# Substitutions in a minibinder against an ACT domain-containing protein

The target was an ACT domain-containing protein from a Gemmatimonadota bacterium.

Target sequence: MKDCSIQLTNKPGDLARVAQALARRGVNIKALAALSIRGEAVARILPDDIVVARSALEAANIRFTESEVHIVLLENKAGVLANVTNRLGDAGIDLEAIYVTGVADDLVELAIVSDNPKKAKKILEEF

Starting binder sequence: SPYEAVAEILKRYDKAFAVVGKSGPDGPITEERARKIVEASANLFGVDLTEEEIRALVDFSKELS

The two are predicted to dock like this:
């Protein structure tokens, strides 16, 4: 599973342009996360179909990168996320992104992007 | 617009948060489900959103559906 990462300028026009490009091609979005760290904003888009999403962004001349994403379902309570991130950190895995992709009852679904997706997948299967 | 509201929230909180699109085969996102995801994301990143900000993010999620 892959997401698309898009650099933003924190202007509403950037988000609208991305949304319009995706809508124009009928891209179904499982999740979108917006991240702002020290004035630099990034949108991450998790589509159902990466091929359609790539085509839509290319057609609109929107620069993006693709990353391997792992989906994990965790209990929605304190300490559970810290346990997962500590386990990945202990294995020497650097996290690029974590964002919510869904909720169900007492569970939260997370997308995890790392510098070592194969190793991260093996560790995340324990959860 | 929902897009302007999201841009203001990003500027105000120099932190990550999630906004929700469609999920699953169950059809378009509901307001209740969108709100739960916004709240879960805010909790994940330690962001204390106002009710107005939550509503803006929910509206944005519905625009993406």
């Amino acid at each position: 599973m892959k997401d698309c990462s898009i650099q933003l300028t924190n202007k509403p026009g950037d988000l609208a342009r991305v949304a319009q490009a995706l809508a124009r091609r009928g891209v179904n979005i499982k999740a979108l996360a917006a991240l702002s760290i020290r004035g630099e904003a990034v949108a991450r888009i998790l589509p159902d179909d990466i091929v359609v999403a790539r085509s839509a962004l290319e057609a609109a001349n929107i620069r993006f990168t693709e990353s391997e994403v792992h989906i994990v379902l965790l209990e929605n309570k304190a300490g559970v996320l810290a346990n997962v991130t500590n386990r990945l950190g202990d294995a020497g895995i650097d996290l690029e992104a974590i964002y919510v992709t869904g909720v169900a009852d007492d569970l939260v679904e997370l997308a995890i992007v790392s510098d070592n997706p194969k190793k991260a997948k093996k560790i995340l299967e324990e959860f | 617009s929902p897009y302007e509201a999201v841009a203001e929230i990003l500027k105000r909180y120099d932190k990550a948060f999630a906004v929700v699109g469609k999920s699953g085969p169950d059809g378009p996102i509901t307001e209740e489900r969108a709100r739960k995801i916004v709240e879960a994301s805010a909790n994940l990143f330690g962001v204390d959103l106002t009710e107005e900000e939550i509503r803006a993010l929910v509206d944005f999620s519905k625009e993406l559906s």

All structures and outcomes below were computed by modelling, and none was measured in an experiment.

## Y13K

Binder Tyr13, a loop residue that grazed target Ser36, was replaced by lysine. The substitution was predicted to be beneficial, and the variant became the baseline. Lys13 had no persistent target contact, although binder Ala18 now packed against target Val100. The contacts offered no clear explanation for the gain.

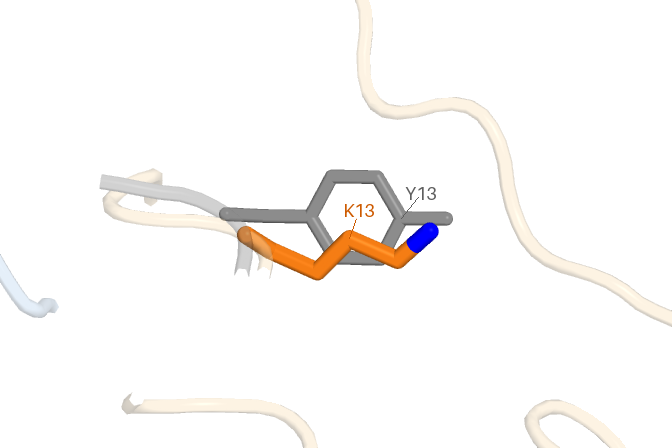
Y13K, with the old side chain gray and the new one orange; target residues, blue in the close-ups, are too distant to appear here. In every panel, a dashed line is a polar contact in that particular model; the description keeps to bonds found in a majority of the models.

## F60L

In the binder's third helix, Phe60 packed against target Leu15 and Leu32. With leucine in its place, predicted affinity was higher, and F60L was carried forward. Leu60 only brushed target Leu15, and packing was lost between binder Val6 and target Leu15 and between binder Ala18 and target Val100. The smaller hydrophobic residue may have eased crowding, but the contacts alone did not account for the improvement.

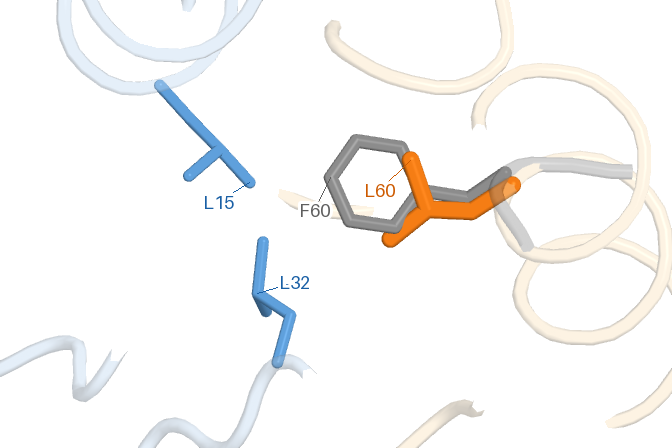
F60L beside target Leu15 and Leu32.

## S23D

Binder Ser23 lay in a loop without a stable target contact. Changing it to aspartate was predicted to be neutral, so the baseline was kept. Asp23 likewise stayed clear of the target, probably leaving its charge in solvent.

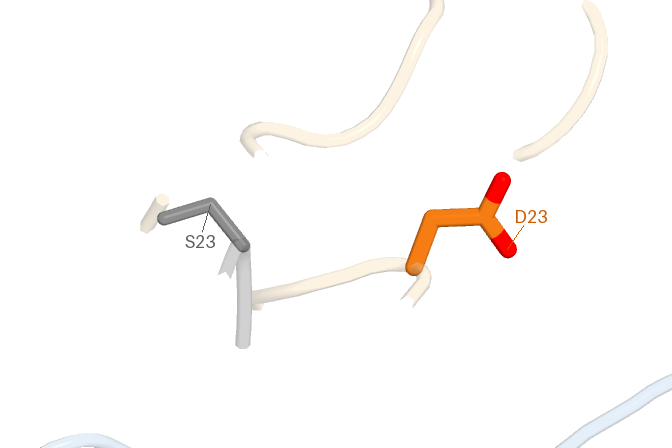
S23D, with the old binder laid onto the new pose and no target residue near enough to draw.

## F17W, R33A and L44G

This variant altered the binder's strand and second helix. In the strand, Phe17 packed against target Leu32 and Ala34 and formed a backbone hydrogen bond with Ala34. In the helix, Arg33 hydrogen-bonded to the backbone of target Val103, while Leu44 packed against target Leu81, Ile98 and Tyr99.

The combination was predicted to be severely damaging and was discarded. No reliable binding pose emerged. Tryptophan could have crowded the strand, alanine removed a hydrogen-bonding side chain, and glycine both removed packing and tends to destabilize helices, but their contributions could not be separated.

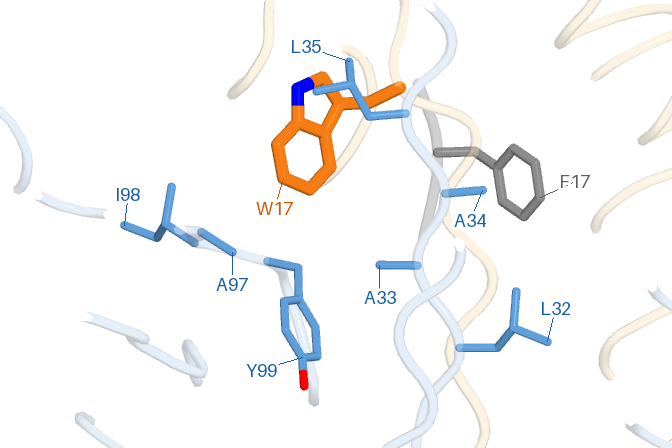
F17W, with the variant laid onto the earlier design's pose, near target Leu32 to Leu35 and Ala97 to Tyr99.

## L10Y

Leu10, in the binder's first helix, packed against target Ala34, Ser36 and Ala41 and hydrogen-bonded to Ser36 through its backbone. The tyrosine variant was expected to be a much weaker binder and was dropped. Tyr10 held no lasting contact, and binder Lys15 lost its backbone pairing with target Ser36. The ring was probably too large for the space that leucine filled against the target strand.

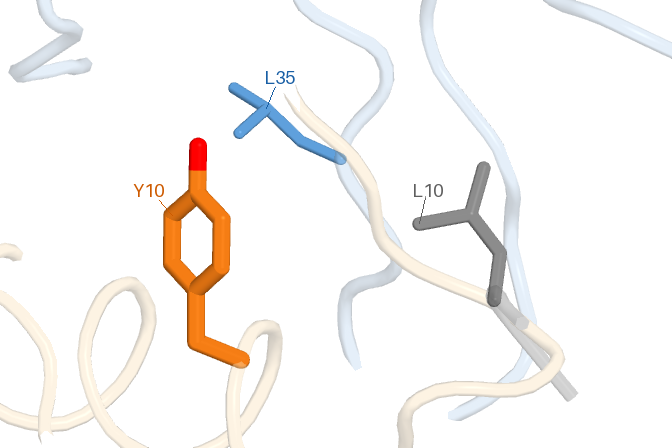
L10Y near target Leu35, with the old binder laid onto the new pose.

## F45Y

Phe45, in the binder's second helix, lightly touched target Ile98 and Tyr99. Tyrosine was predicted to be tolerated without a clear gain, and the baseline stood. Tyr45 hydrogen-bonded to the backbone of target Ile98, and binder Val19 gained packing against target Leu32. The new bond may only have repaid the cost of taking a hydroxyl group out of water.

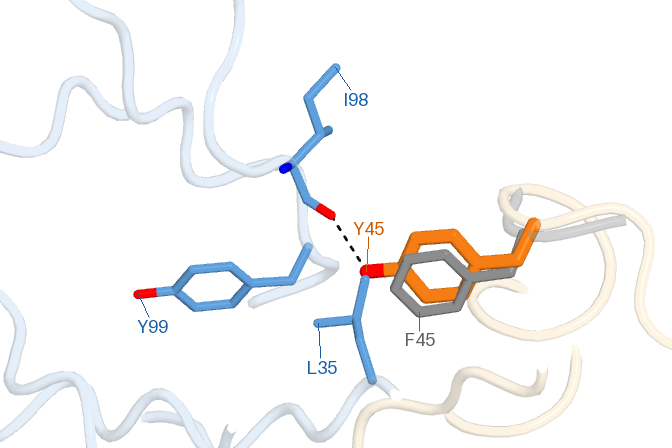
F45Y with target Leu35, Ile98 and Tyr99.

## S41N

Binder Ser41, also in the second helix, packed against target Val100. Asparagine at this position was predicted to be advantageous and entered the baseline. Asn41 kept the packing and added a hydrogen bond to the backbone of Val100. Binder Ala40 also packed against that valine, while binder Leu44 lost target Leu81. The longer amide side chain probably reached a backbone group on the target strand that serine could not.

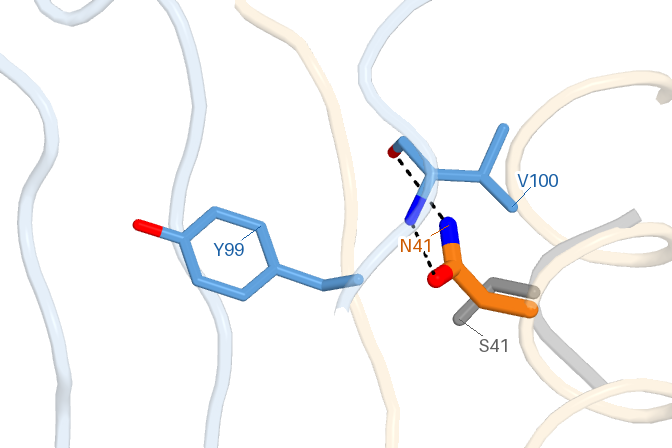
S41N beside target Tyr99 and Val100.

## R12K, S23D and P25L

Three binder loop residues were changed together. Arg12 had made only glancing contact with target Ser36, and neither Ser23 nor Pro25 had engaged the target consistently. The variant was expected to be a stronger binder, and all three substitutions were retained.

Lys12 hydrogen-bonded to target Ser36 through its backbone. Asp23 packed against target Gly102 and hydrogen-bonded to the backbone of Val103. Leu25 settled into a largely hydrophobic target patch formed by Leu73, Gly102, Val103, Ala104, Leu107, Val108 and Glu109. Binder Gly24 also gained backbone pairing with target Thr101, whereas binder Leu64 lost target Leu32.

Burying leucine and freeing the loop from proline's constraint plausibly drew this segment onto the target. S23D alone had been neutral on an earlier baseline, but P25L and R12K were never tested singly, so no one substitution could be credited.

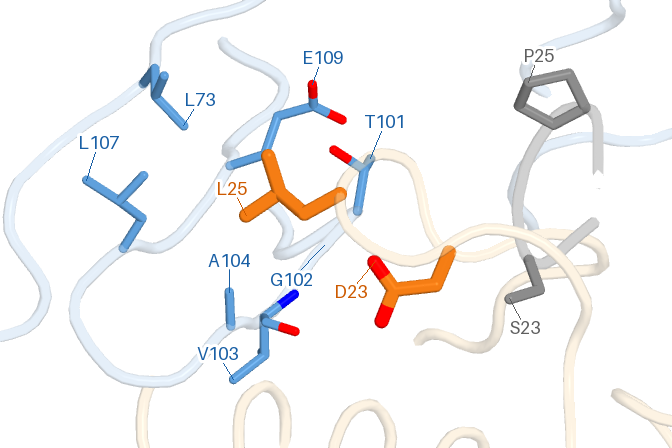
P25L and S23D with target Leu73, Thr101 to Ala104, Leu107 and Glu109, with the old binder laid onto the new pose.

## V6W

Val6, in the binder's first helix, made marginal contact with target Leu15. Tryptophan was predicted to be strongly deleterious and was not kept. Trp6 packed against target Leu8, Leu15 and Ala34, and binder Tyr3, Glu4 and Ala7 reached target Pro12. However, binder Leu10 and Lys12 lost their backbone hydrogen bonds to target Ser36, and binder Phe17 lost target Leu32. The bulky indole apparently shifted the helix, gaining local packing at the expense of contacts along the target strand.

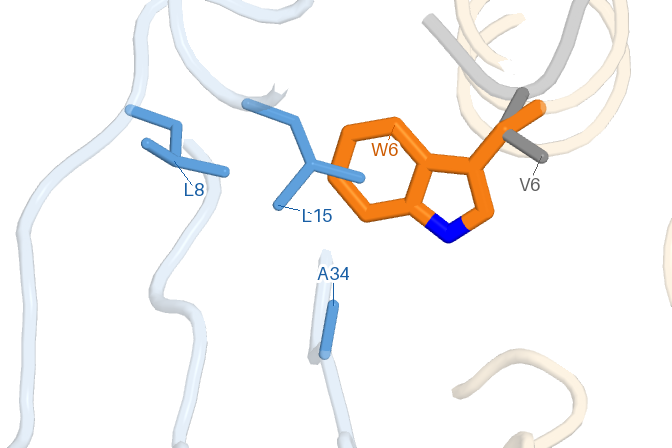
V6W among target Leu8, Leu15 and Ala34.

## K62L

Binder Lys62, in the third helix, had no regular contact with the target. Replacing it with leucine left predicted affinity about the same, and the baseline was unchanged. Leu62 made no steady contact either, so its hydrophobic side chain presumably had no target surface to cover.

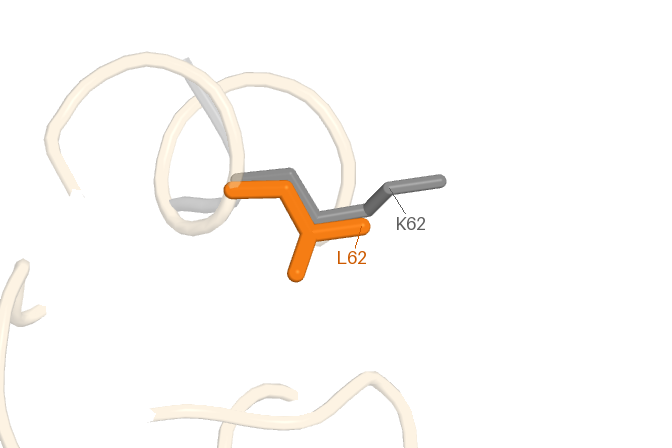
K62L, with no target residue close enough to draw.

## A18M

Ala18, in the binder's strand, packed against target Ala33. Methionine was expected to hurt binding greatly, and alanine was retained. Met18 packed against target Leu15 and Leu32 and paired with the backbone of Ala33, while binder Leu10 gained packing on target Ser36. Binder Lys12 and Asp14 lost their hydrogen bonds to that serine, and binder Ala16 lost target Leu35. The longer side chain probably forced the paired strands to rearrange.

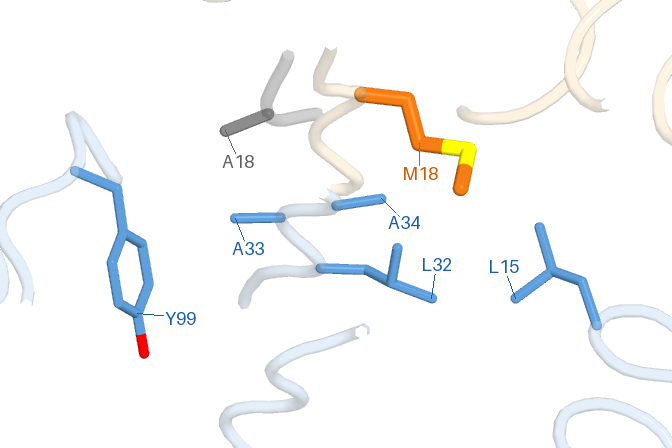
A18M with target Leu15, Leu32, Ala33, Ala34 and Tyr99.

## R33L

Arg33, in the binder's second helix, hydrogen-bonded to the backbone of target Val103. Leucine was predicted to be neutral and was not adopted. Leu33 just skimmed Val103, and binder Gly24 lost its backbone bond to target Thr101. Both bonds therefore seemed dispensable here, perhaps because neighboring contacts held the region in place.

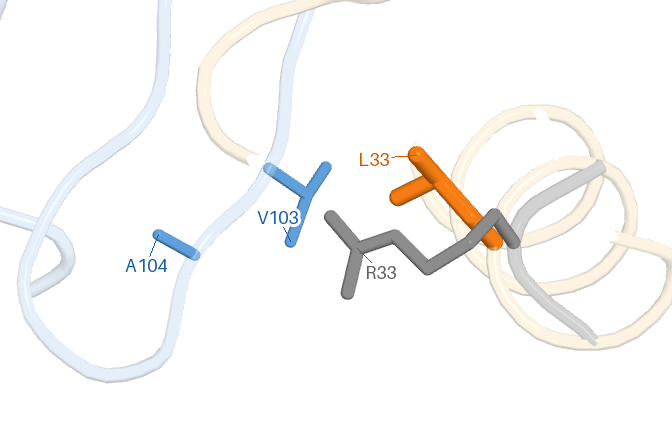
R33L near target Val103 and Ala104.

## Y3I

Near the binder's N terminus, Tyr3 rested on Leu15, Ala16 and Ala19 of a target helix. Isoleucine was expected neither to help nor to hurt, so tyrosine stayed. Ile3 covered the same residues, while binder Ala7 gained target Leu15 and binder Leu10 gained target Leu35. This nonpolar patch did not appear to require an aromatic ring.

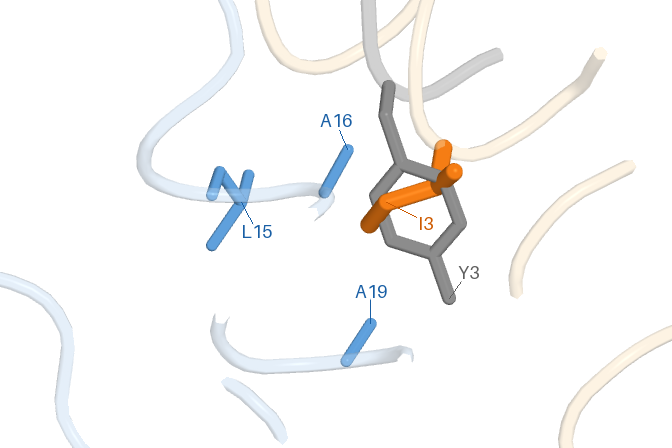
Y3I against target Leu15, Ala16 and Ala19.

## Y3F

Binder Tyr3, with its contacts to target Leu15, Ala16 and Ala19, was next changed to phenylalanine. Predicted affinity was essentially unchanged, and the baseline remained. Phe3 preserved that packing, suggesting that the hydroxyl group contributed little.

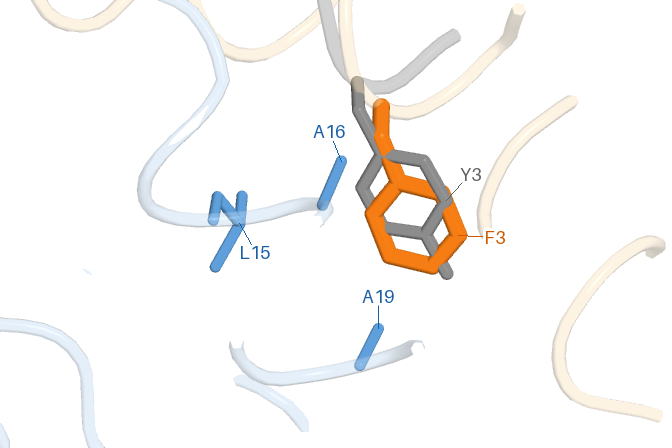
Y3F against target Leu15, Ala16 and Ala19.

## A18L

Binder Ala18, which lay against target Ala33, was replaced by leucine. Predicted affinity was far lower, and the variant was set aside. Leu18 packed against target Leu32 and paired with the backbone of Ala33, and binder Ala7, Leu10 and Lys11 gained packing on target Pro12, Ser36 and Asn10, respectively. As with methionine, binder Lys12 and Asp14 lost their bonds to target Ser36. Binder Phe17 also lost target Leu32. Together, the two variants suggested that this position had room only for a small side chain.

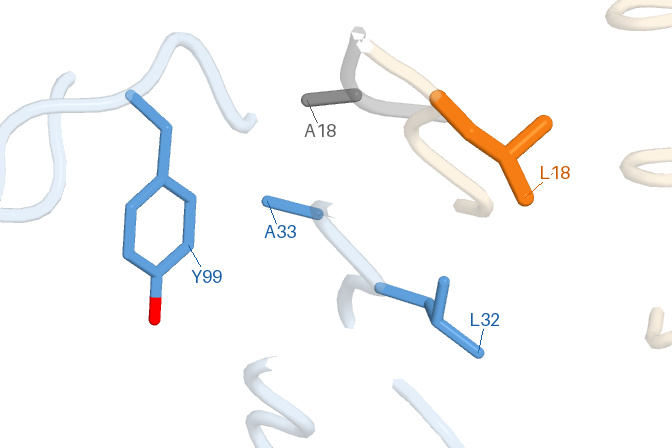
A18L with target Leu32, Ala33 and Tyr99.

## L64K

Leu64, near the end of the binder's third helix, packed against Ile29 in a target loop. Lysine was predicted to be highly damaging and was rejected. Lys64 only grazed target Ala23. Binder Ser65 gained hydrogen bonds to the backbones of target Val27 and Ile29, and binder Lys36 reached target Val103. However, binder Lys12, Phe17 and Val20 lost contacts with target Ser36, Leu32 and Thr101, respectively. A charged residue at this hydrophobic contact probably unsettled the wider pose.

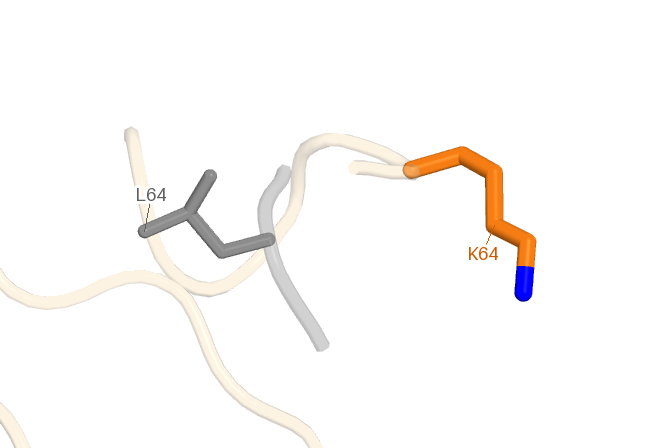
L64K, with the old binder laid onto the new pose and no target residue within drawing range.

## A40L

Ala40, in the binder's second helix, packed against target Val100. Leucine was predicted to be tolerated but no better, and it was not carried forward. Leu40 kept Val100 and extended to target Val103, which binder Lys36 also contacted. The site seemed open enough to accept a larger residue without rewarding it.

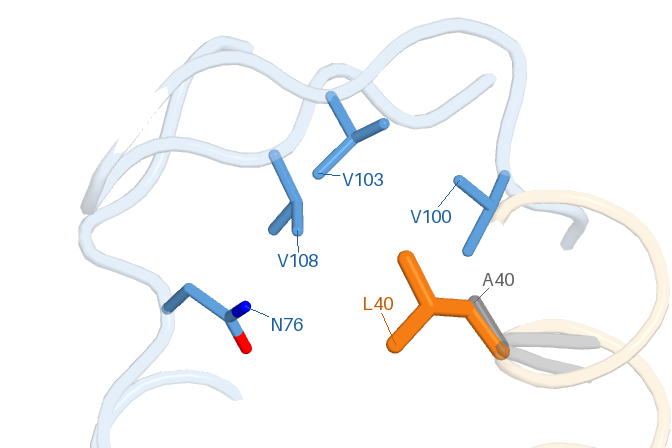
A40L with target Asn76, Val100, Val103 and Val108.

## F17K

Binder Phe17 packed against target Leu32 and Ala34 and paired with the backbone of Ala34. The lysine variant was expected to be a far weaker binder, and phenylalanine was kept. The complex could no longer be modelled with confidence. Lysine could in principle make the same backbone bond, so the likely cause was the exchange of a well-fitted nonpolar ring for a charge.

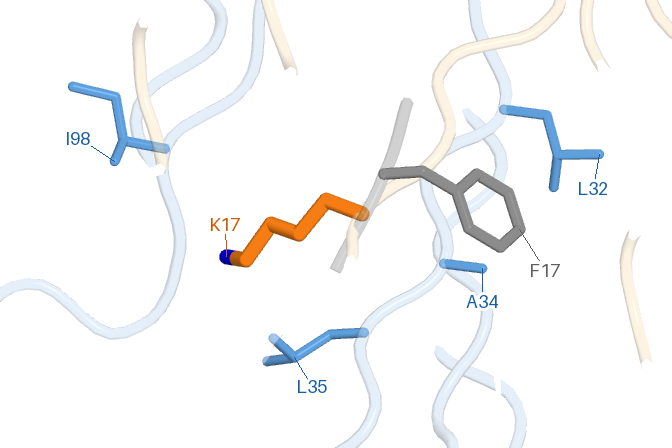
F17K with target Leu32, Ala34, Leu35 and Ile98.

## L10V, A18P and V19S

Before these substitutions, binder Leu10 packed against target Ala34 and hydrogen-bonded to Ser36 through its backbone. Binder Ala18 packed against target Ala33, and binder Val19 paired with the backbone of target Leu32.

Together, the changes were predicted to be severely deleterious and were not retained. No dependable pose was obtained. Proline lacks an amide hydrogen and fits poorly in strands, serine favors strands less than valine does, and valine has a shorter reach than leucine. Any of these could have contributed.

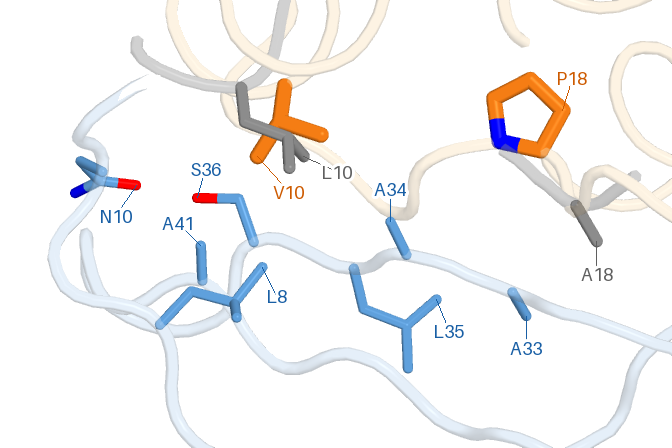
L10V and A18P with target Leu8, Asn10, Ala33 to Ser36 and Ala41.

## Final design

The best design carried R12K, Y13K, S23D, P25L, S41N and F60L. Its predicted affinity was far higher than that of the starting binder, and its interface was modelled with confidence.

Final binder sequence: SPYEAVAEILKKKDKAFAVVGKDGLDGPITEERARKIVEANANLFGVDLTEEEIRALVDLSKELS

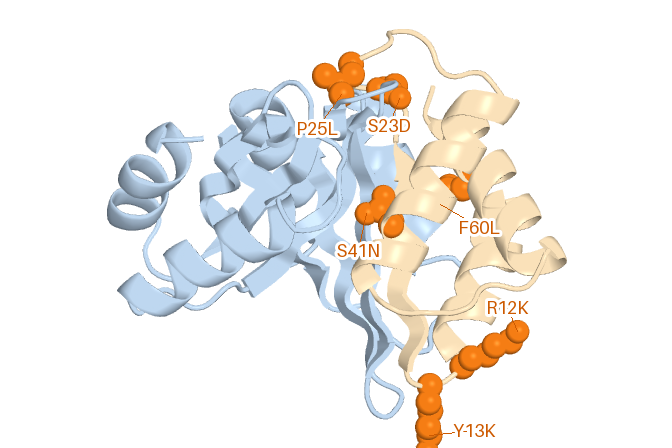
The final complex, with the target pale blue, the binder pale orange and side chains that differ from the start as orange spheres.

## What the predictions favored

The predictions favored a binder strand, Asp14 to Val20, paired with the target strand and continued by Gly21, together spanning target Lys30 to Ser36. This arrangement was best served by phenylalanine at binder position 17 and a small alanine at 18, with leucine at 10 and 64 supplying hydrophobic packing on either side. Binder position 3 covered the target helix about equally well with tyrosine, phenylalanine or isoleucine, and leucine was preferred to phenylalanine at 60.

On the target strand from Ile98 to Val103, the predictions favored binder Asn41 bonding to the backbone of Val100, flanked by nonpolar Ile37, Ala40, Leu44 and Phe45. They also favored the set of substitutions that placed binder Asp23 against this strand and Leu25 in the adjoining hydrophobic patch.

The changes to avoid were added bulk at binder positions 6, 10 and 18 and lysine at 17 or 64. Extra contacts brought no predicted benefit when they came at the cost of the backbone hydrogen bonds to target Ser36.